# Design review: a minibinder against a Solimonas DUF1795 protein

The binder covers a broad face of β-strands on its target, a DUF1795 domain-containing protein from Solimonas. Phenylalanines and leucines make part of this face hydrophobic, while serines, glutamines and charged residues supply polar groups from the strands, the loops and a flanking helix. The binder has 63 residues and lays two helices across this surface.

Target sequence: MRRLLWSILLLAGVAGCQHEPGPRPVDVPATGMQLQLPGSWQLDSSPGSLLFALPVEQGKVVGRSFFLVSSDPMREQPSGRPATLESYVQFKEAQGRAQARDYRVVESRRLQLDGVEVELREVELGGQMETRRSLAGLLVRGQEGLLLVGSAPADDFPRLRRDFEGVIRSLRWNDAVP

Starting binder: RKFFFEEQAAFLVAEMLEDVEGTDDPRAIRRFLRRIFRILARLYREYRRAMRDEDDDDEDDED

Folding the sequences together gives this model.
């Protein structure tokens, strides 16, 4: 009797929660991370440490917006010490300031996500064609700097920021990380 | 070129997405995503190789 009632409850639960409304887990295999992306976003992950996703709003691709995961090989420090989050953040900031016309840090702070310290940073990037905003999560794991960034035209960014932050904050590590 | 992904991704997305902006056709979106991923994956591998080789080869450019 009890086993039949539990079986009925399981079937009802599965039928009600599978599709479109919720976030979906997405692995980034070479990094060992898993993220929760909005179910409406369109993506096709490549092998390695690259993820590329397009935000979708009301069934349509949002402008020139995207979410990206990438990695940078970290050089061993001259002292033989491992790379640090501070050195990675400085490296990426120097890249941004050298390449972007008007690189400006709007806000930054540090988070702990599944046992790893992450720099969460909003930047504005001026260019000839458009001003863009991005929200980036920067972290170091092993000999890799990892970048998780949501980017959008400045006019579109405010309505995407919560989703970008939600994806970054969803970060979890798979136990089988190489 | 060490700012390989942020600038190039934004440029590629802008050019490629103009072809699918406002569409809800999943086959068209998937086709462009596969093309973008293929290009980005190649550029990413080239970036990582260049970062390693550039450390070894920077002094050869001084001649």
């Amino acid at each position: 009797m009890r086993r039949l009632l539990w079986s009925i409850l399981l079937l009802a639960g599965v039928a009600g929660c599978q599709h479109e409304p919720g976030p979906r887990p997405v692995d980034v295999p070479a990094t060992g991370m898993q993220l929760q992306l909005p179910g409406s976003w369109q993506l096709d992950s490549s092998p390695g440490s690259l993820l590329f996703a397009l935000p979708v709003e009301q069934g349509k691709v949002v402008g020139r917006s995207f979410f990206l995961v990438s990695s940078d090989p970290m050089r061993e420090q001259p002292s033989g010490r491992p790379a640090t989050l501070e050195s990675y953040v400085q490296f990426k900031e120097a890249q941004g300031r050298a390449q972007a016309r008007d690189y400006r840090v709007v806000e930054s702070r540090r988070l702990q996500l599944d046992g790893v310290e992450v720099e969460l940073r909003e930047v504005e990037l001026g260019g000839q064609m458009e001003t863009r905003r991005s929200l980036a999560g920067l972290l170091v794991r092993g000999q890799e700097g990892l970048l998780l960034v949501g980017s959008a035209p400045a006019d579109d960014f405010p309505r995407l920021r919560r989703d970008f932050e939600g994806v970054i904050r969803s970060l979890r590590w798979n136990d089988a990380v190489p | 070129r060490k700012f390989f992904f942020e600038e190039q991704a934004a440029f590629l997305v802008a050019e490629m997405l103009e072809d699918v902006e406002g569409t809800d056709d999943p086959r068209a979106i998937r086709r462009f995503l596969r093309r973008i991923f293929r290009i980005l994956a190649r550029l990413y591998r080239e970036y990582r190789r260049a970062m390693r080789d550039e450390d070894d080869d920077d002094e050869d450019d001084e001649d």

All structures and binding effects described here come from computation, with no measurement behind them. Each round mutates the binder, working from the running best, which at first is the starting design.

## 1. Tyr47 to Met

Tyr47, in the binder's second helix, hydrogen-bonds to the target's Asp72. With Met in its place, the modelled interaction is about as strong, and the running best stands. Met gives up the hydrogen bond and rests against the target's Pro73. Contacts also shift elsewhere, so gains and losses may cancel.

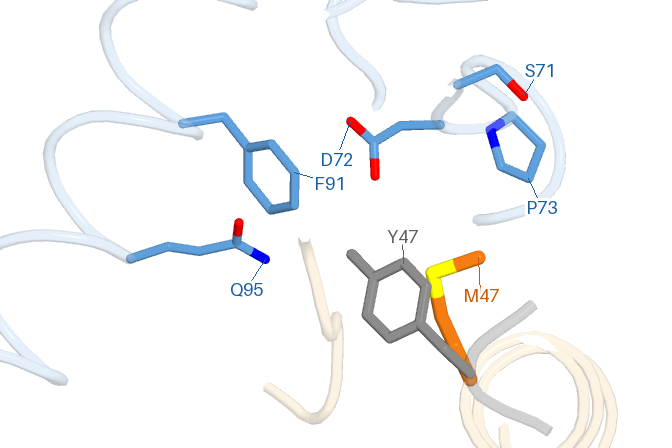
Tyr47 to Met, with the old side chain in gray, the new one in orange, and target residues including Asp72 and Pro73 in blue. Only one of the repeated predictions is pictured each time, with dashes for its possible hydrogen bonds; the text goes by what most predictions agree on, which may be fewer bonds.

## 2. Glu7 to Pro and Val13 to Lys

In the binder's first helix, Glu7 only grazes the target's Gln99 and Ala100, while Val13 sits against the target's Phe52 and Phe66. The pair is expected to hurt and is dropped. The model cannot place this variant reliably. Proline may disturb the helix, and lysine would bring a charge onto aromatic rings, so either could be responsible.

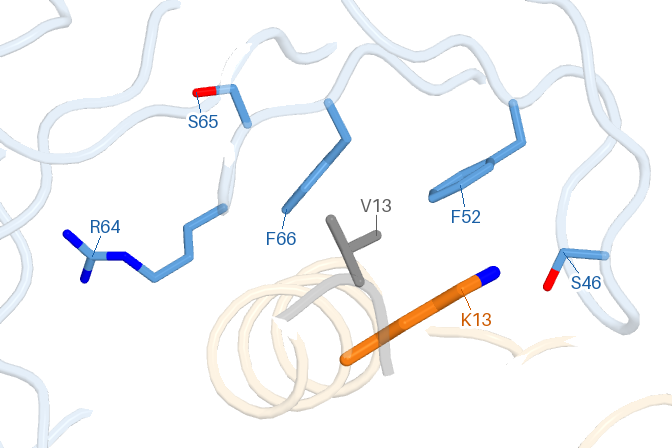
Val13 to Lys, near the target's Phe52, Arg64 and Phe66.

## 3. Phe3 to Gln and Phe37 to Tyr

Phe3, in the binder's opening loop, touches the target's Gln99, and Phe37, in the second helix, lies along the target's Asp44, Ser45 and Ser46. By the model, this variant is less likely to bind, and it is set aside. Its position on the target is uncertain. Losing the first ring or crowding the second with a hydroxyl could explain the result.

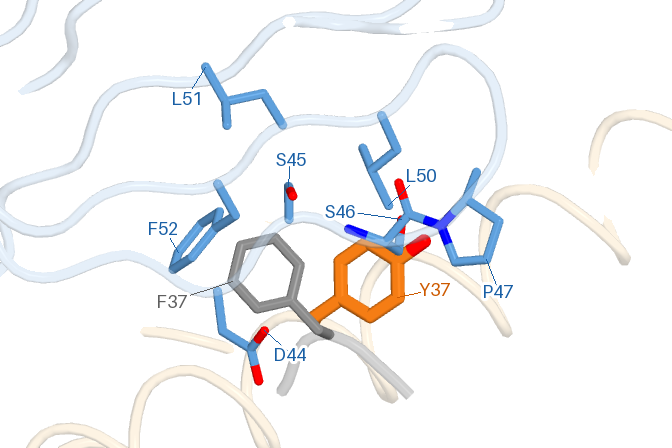
Phe37 to Tyr, overlaid on the earlier design's pose beside the target's Asp44, Ser45 and Ser46.

## 4. Glu6 to Arg and Ala14 to Arg

Both positions are in the first helix, where Glu6 contacts the target's Leu147 and Ala14 the target's Arg64. The modelled interaction gets weaker, so neither mutation is kept. No dependable pose emerges. Charge repulsion is plausible, since the arginines would sit near the target's Lys92 and Arg64.

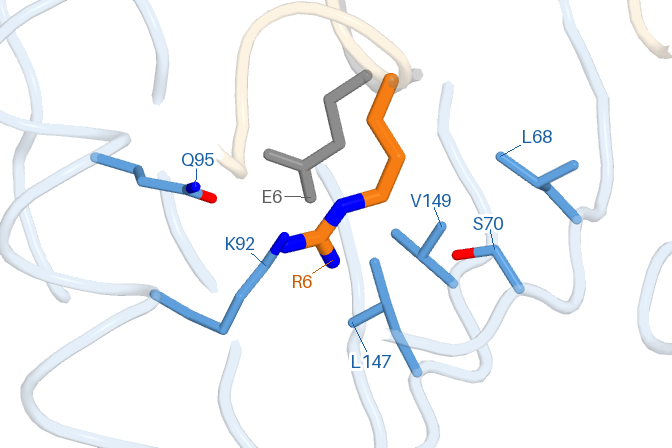
Glu6 to Arg, overlaid on the earlier design's pose near the target's Lys92 and Leu147.

## 5. Lys2 to Gln

Lys2, in the opening loop, has no consistent partner on the target. The mutation is expected to make little difference, and the running best keeps Lys. Gln finds no lasting contact either, which suggests that this side chain lies outside the interface.

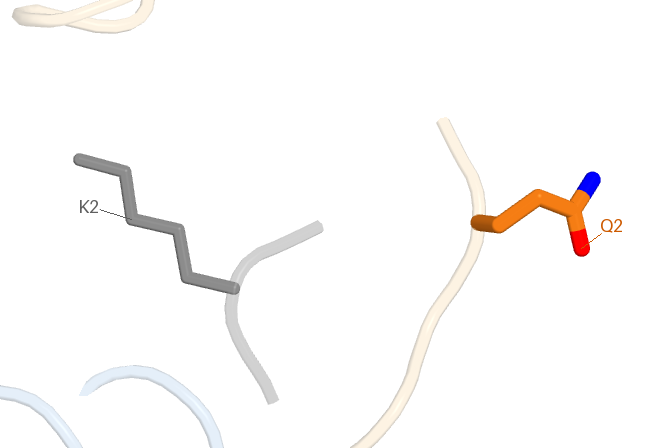
Lys2 to Gln, with the old binder overlaid on the new pose and no target residue near enough to draw.

## 6. Leu33 to Glu

Leu33, in the second helix, nestles among the target's Gln42, Leu43, Phe52 and Leu54. Glu makes the design less likely to bind, by the model, and is rejected. The variant has no trustworthy placement. The likely cost is that a carboxylate must shed water to enter a largely hydrophobic site.

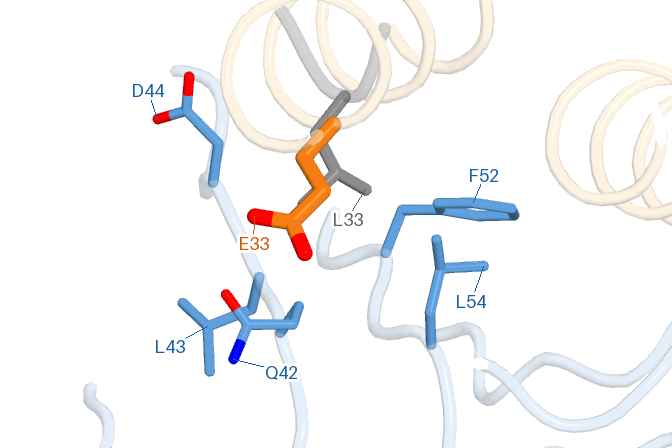
Leu33 to Glu, overlaid on the earlier design's pose among the target's Gln42, Leu43, Phe52 and Leu54.

## 7. Leu17 to Asn and Thr23 to Ile

Leu17, in the first helix, leans on the target's Leu54 and Arg64. Thr23, in the loop between the helices, brushes the target's Gly59, Lys60 and Val61. Together the mutations weaken the modelled interaction and are discarded. The model settles on no clear pose. Trading a packed leucine for a polar residue is the likelier cause, though the effects are not separated.

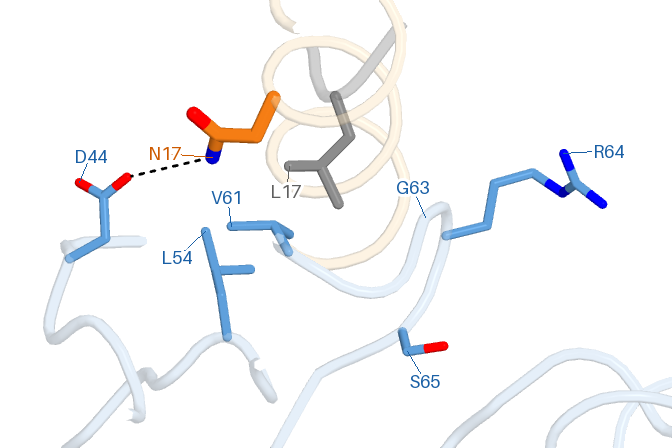
Leu17 to Asn, near the target's Leu54, Val61 and Arg64.

## 8. Leu40 to Ala

From the second helix, Leu40 reaches the target's Phe52. Shortening it to Ala is expected to hurt, so Leu stays. The new contacts cannot be read with confidence, but a methyl group is probably too short to cover the ring.

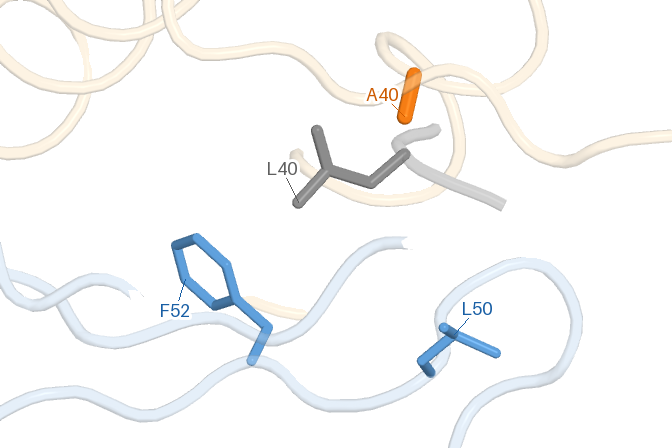
Leu40 to Ala, beside the target's Leu50 and Phe52.

## 9. Ala14 to Lys and Tyr44 to Met

Ala14 touches the target's Arg64. Tyr44, in the second helix, lies against the target's Ser70 and hydrogen-bonds to its Ser49 and Ser71. The model rates this variant less likely to bind, leaving the starting design as the running best. The pose is unresolved. Met lacks tyrosine's hydroxyl, and Lys, like Arg in round 4, may be repelled by the target's Arg64.

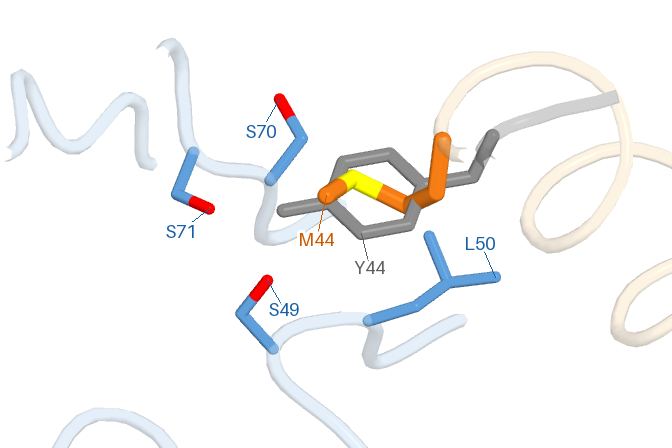
Tyr44 to Met, overlaid on the earlier design's pose near the target's Ser49, Ser70 and Ser71.

## 10. Phe4 to Thr and Phe11 to Asn

Neither Phe4, in the opening loop, nor Phe11, in the first helix, stays in contact with the target. The modelled interaction gets stronger, and this variant becomes the running best. Thr4 now meets the target's Gln95, while Asn11 just reaches the target's Gln128. Smaller polar side chains may suit this glutamine-rich edge, but the credit belongs to the pair.

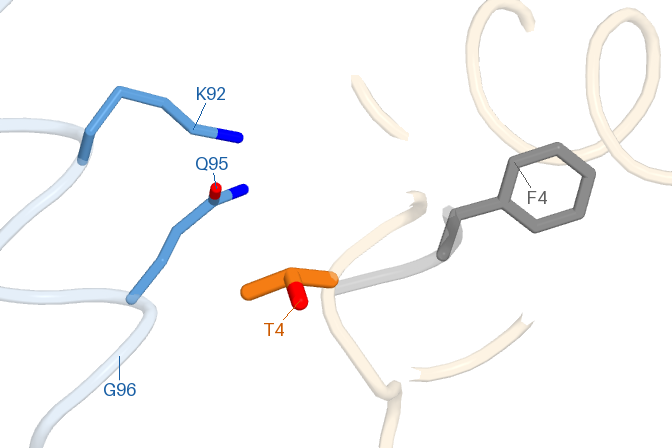
Phe4 to Thr, near the target's Lys92, Gln95 and Gly96.

## 11. Ala9 to Val

Ala9, in the first helix, sits on the target's Phe66. With Val, the design is about as likely to bind, by the model, and Ala is retained. Val keeps that contact and extends to the target's Phe52 and Leu68. There seems to be room for it, though the contacts do not explain why the added packing brings no gain.

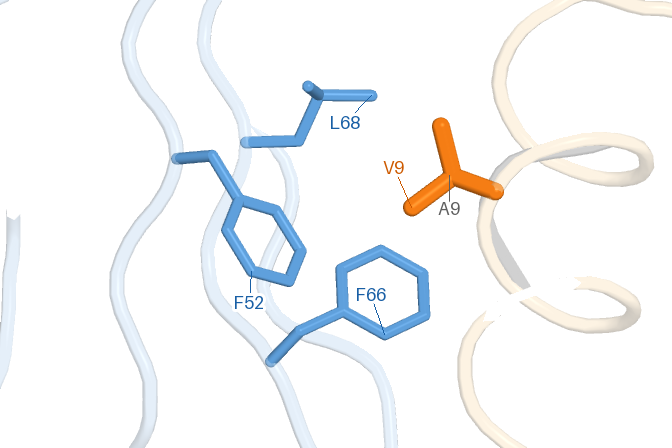
Ala9 to Val, beside the target's Phe52, Phe66 and Leu68.

## 12. Glu6 to Leu and Phe37 to Leu

In the running best, Glu6 forms a salt bridge with the target's Lys92 and touches its Leu147, while Phe37 meets the target's Phe52. These mutations are expected to hurt badly and go no further. The model finds no convincing arrangement. Leucine can neither form the salt bridge nor match a flat ring, and both losses may contribute.

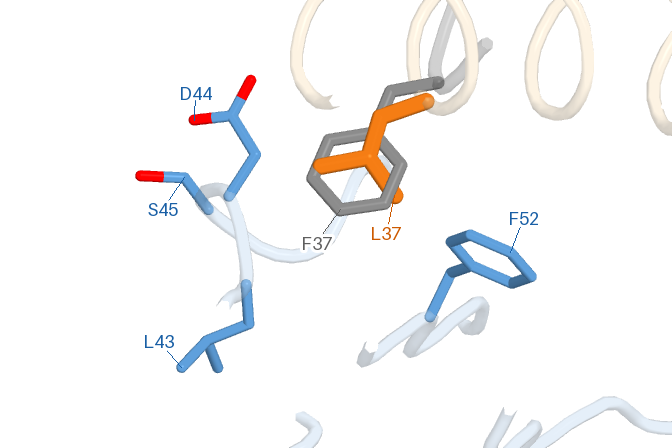
Phe37 to Leu, overlaid on the earlier design's pose near the target's Asp44, Ser45 and Phe52.

## 13. Ala41 to Val

Ala41, in the second helix, makes only glancing contact with the target's Leu50. The modelled interaction gets much stronger, and Val41 joins Thr4 and Asn11 in the running best. Val itself merely skims the target's Ser46 and Leu50, which hardly explains so large a change. Elsewhere, the binder's Arg30 gains a hydrogen bond to the target's Leu43 backbone, and the binder's Glu7 and Phe37 settle against the target's Gln99 and Ser45, respectively. Val may therefore act by adjusting how the whole binder sits.

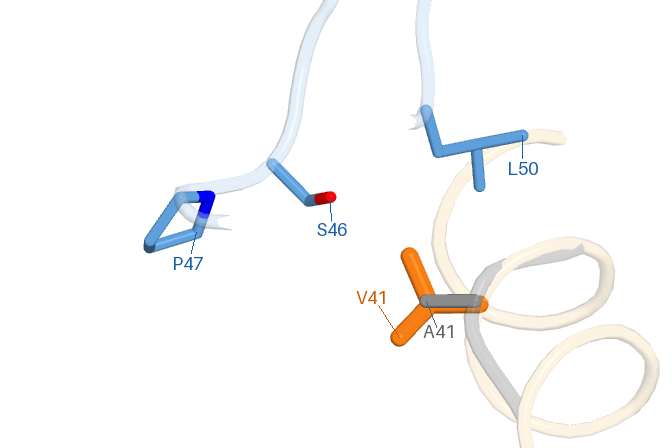
Ala41 to Val, near the target's Ser46, Pro47 and Leu50.

## 14. Glu7 to Val and Thr23 to Ser

Glu7 now rests on the target's Gln99, and Thr23 lightly touches the target's Gly59 and Lys60. By the model, binding becomes less likely, and the running best is unchanged. Val7 keeps the glutamine contact, and the backbone of Ser23 hydrogen-bonds to that of the target's Val61. Other contacts come and go along the first helix, without clearly accounting for the decline.

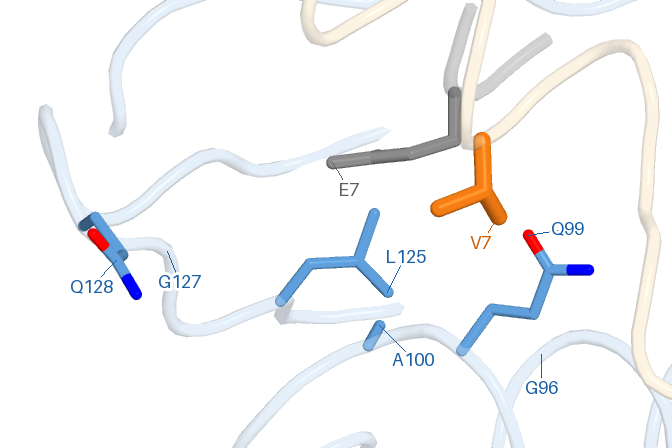
Glu7 to Val, near the target's Gln99, Ala100 and Gln128.

## 15. Glu6 to Thr and Phe37 to Leu

Glu6 still engages the target's Lys92 and Leu147, and Phe37 now spans the target's Asp44, Ser45, Ser46, Leu50 and Phe52. The pair is expected to hurt and is not adopted. Thr6 holds on to the target's Leu147 but loses the salt bridge, and Leu37 retains only the target's Asp44. The hydrogen bond from the binder's Arg30 also disappears. As in round 12, the missing charge, the missing ring or both may be responsible.

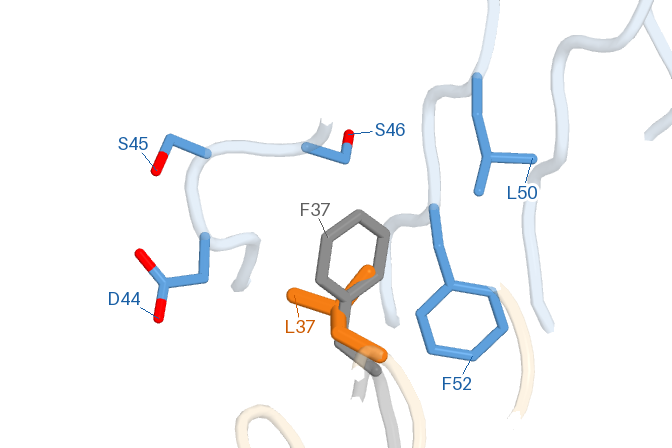
Phe37 to Leu, beside the target's Asp44, Ser45, Ser46, Leu50 and Phe52.

## 16. Phe3 to Ile and Glu6 to Gln

Phe3 lies against the target's Gln99, and Glu6 pairs with the target's Lys92 while touching its Leu147. The modelled interaction weakens, so the running best stands. Ile3 preserves its predecessor's contact, whereas Gln6 loses the salt bridge and only grazes the target's Leu147 and nearby hydrophobic residues. Because Gln is close to Glu in size, charge is a reasonable suspect, although Ile3 may share the blame.

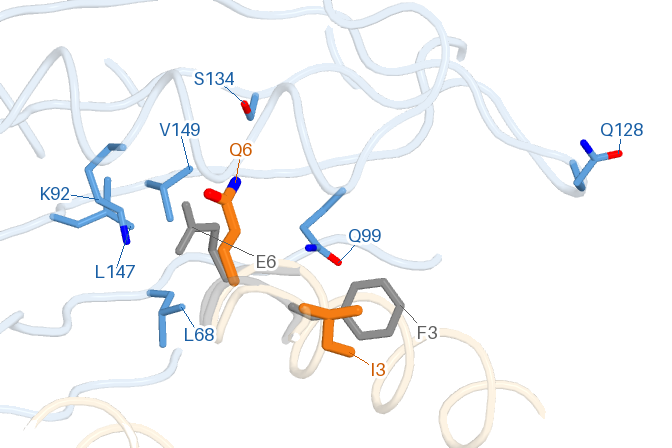
Glu6 to Gln and Phe3 to Ile, with the target's Lys92, Gln99 and Leu147.

## 17. Ala10 to Ile

Ala10, in the first helix, fits against the target's Phe66 and Arg132. Ile is expected to hurt and is not carried forward. It still touches the target's Phe66 but loses the arginine contact. The helix may run too close to the target here to accommodate a bulky, branched side chain.

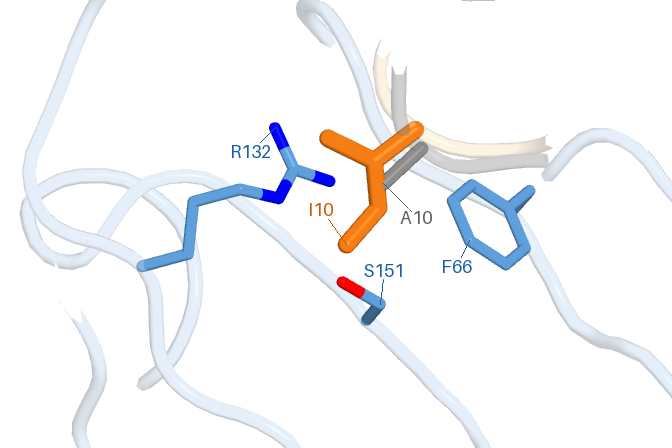
Ala10 to Ile, near the target's Phe66, Arg132 and Ser151.

## 18. Glu6 to Met and Ile36 to Trp

Glu6 contacts the target's Lys92 and Leu147, and Ile36, in the second helix, helps cover the target's Phe52. This variant is far less likely to bind, by the model, and is dropped. It cannot be positioned with any certainty. Met removes the charge needed for the salt bridge, and Trp may overfill the space beside the target's ring.

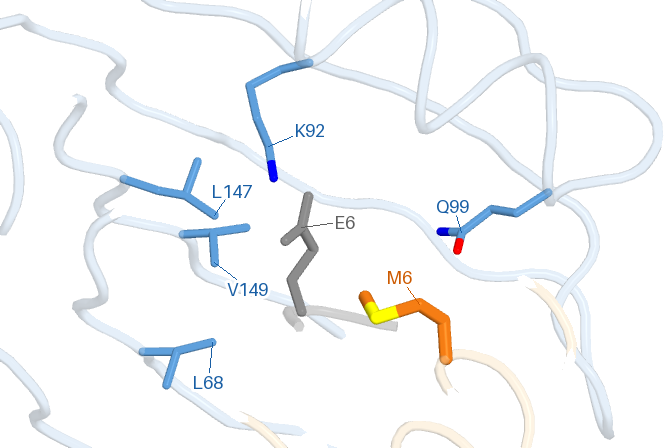
Glu6 to Met, overlaid on the earlier design's pose near the target's Lys92, Leu147 and Val149.

## The resulting design

The best design overall comes from round 13 and carries Phe4 to Thr, Phe11 to Asn and Ala41 to Val. Its modelled interaction is much stronger than the starting design's, and its interface is predicted with confidence.

Final binder: RKFTFEEQAANLVAEMLEDVEGTDDPRAIRRFLRRIFRILVRLYREYRRAMRDEDDDDEDDED

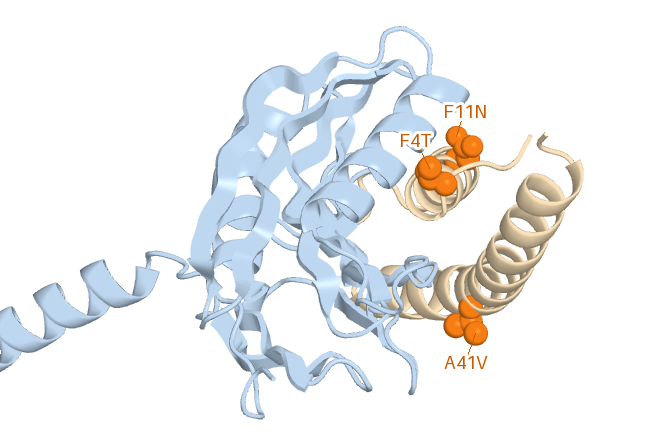
The final complex, with the target in pale blue, the binder in pale orange and the side chains that differ from the start as orange spheres.

## What this target wants from a binder

The predictions favor hydrophobic cover over the target's Phe52, Leu54 and Phe66. The binder supplies it with Ala9, Ala10 and Val13 from the first helix, and Phe32, Leu33, Ile36, Phe37 and Leu40 from the second. Single mutations support a nonpolar side chain at binder position 33, leucine's reach at 40 and a small residue at 10. Position 9 accepts Ala or Val, while 41 strongly prefers Val to Ala.

Around that patch, the predictions favor matched polar groups. The binder's Glu6, Glu18 and Arg48 form salt bridges with the target's Lys92, Arg64 and Glu144, respectively. Binder Thr4 hydrogen-bonds to the target's Gln99, and binder Tyr44 to the target's Ser49 and Ser71. Every variant that replaces the binder's Glu6 or Phe37 is expected to hurt, which argues for keeping both, although neither is ever mutated alone. Binder positions 2 and 47 each tolerate the substitution tried.

The predictions most directly disfavor an acid at binder position 33, a shortened side chain at 40 and added bulk at 10. On the weaker evidence of paired mutations, they also favor avoiding positive charge at 6, 13 and 14, proline at 7, a polar residue at 17 and a large ring at 36.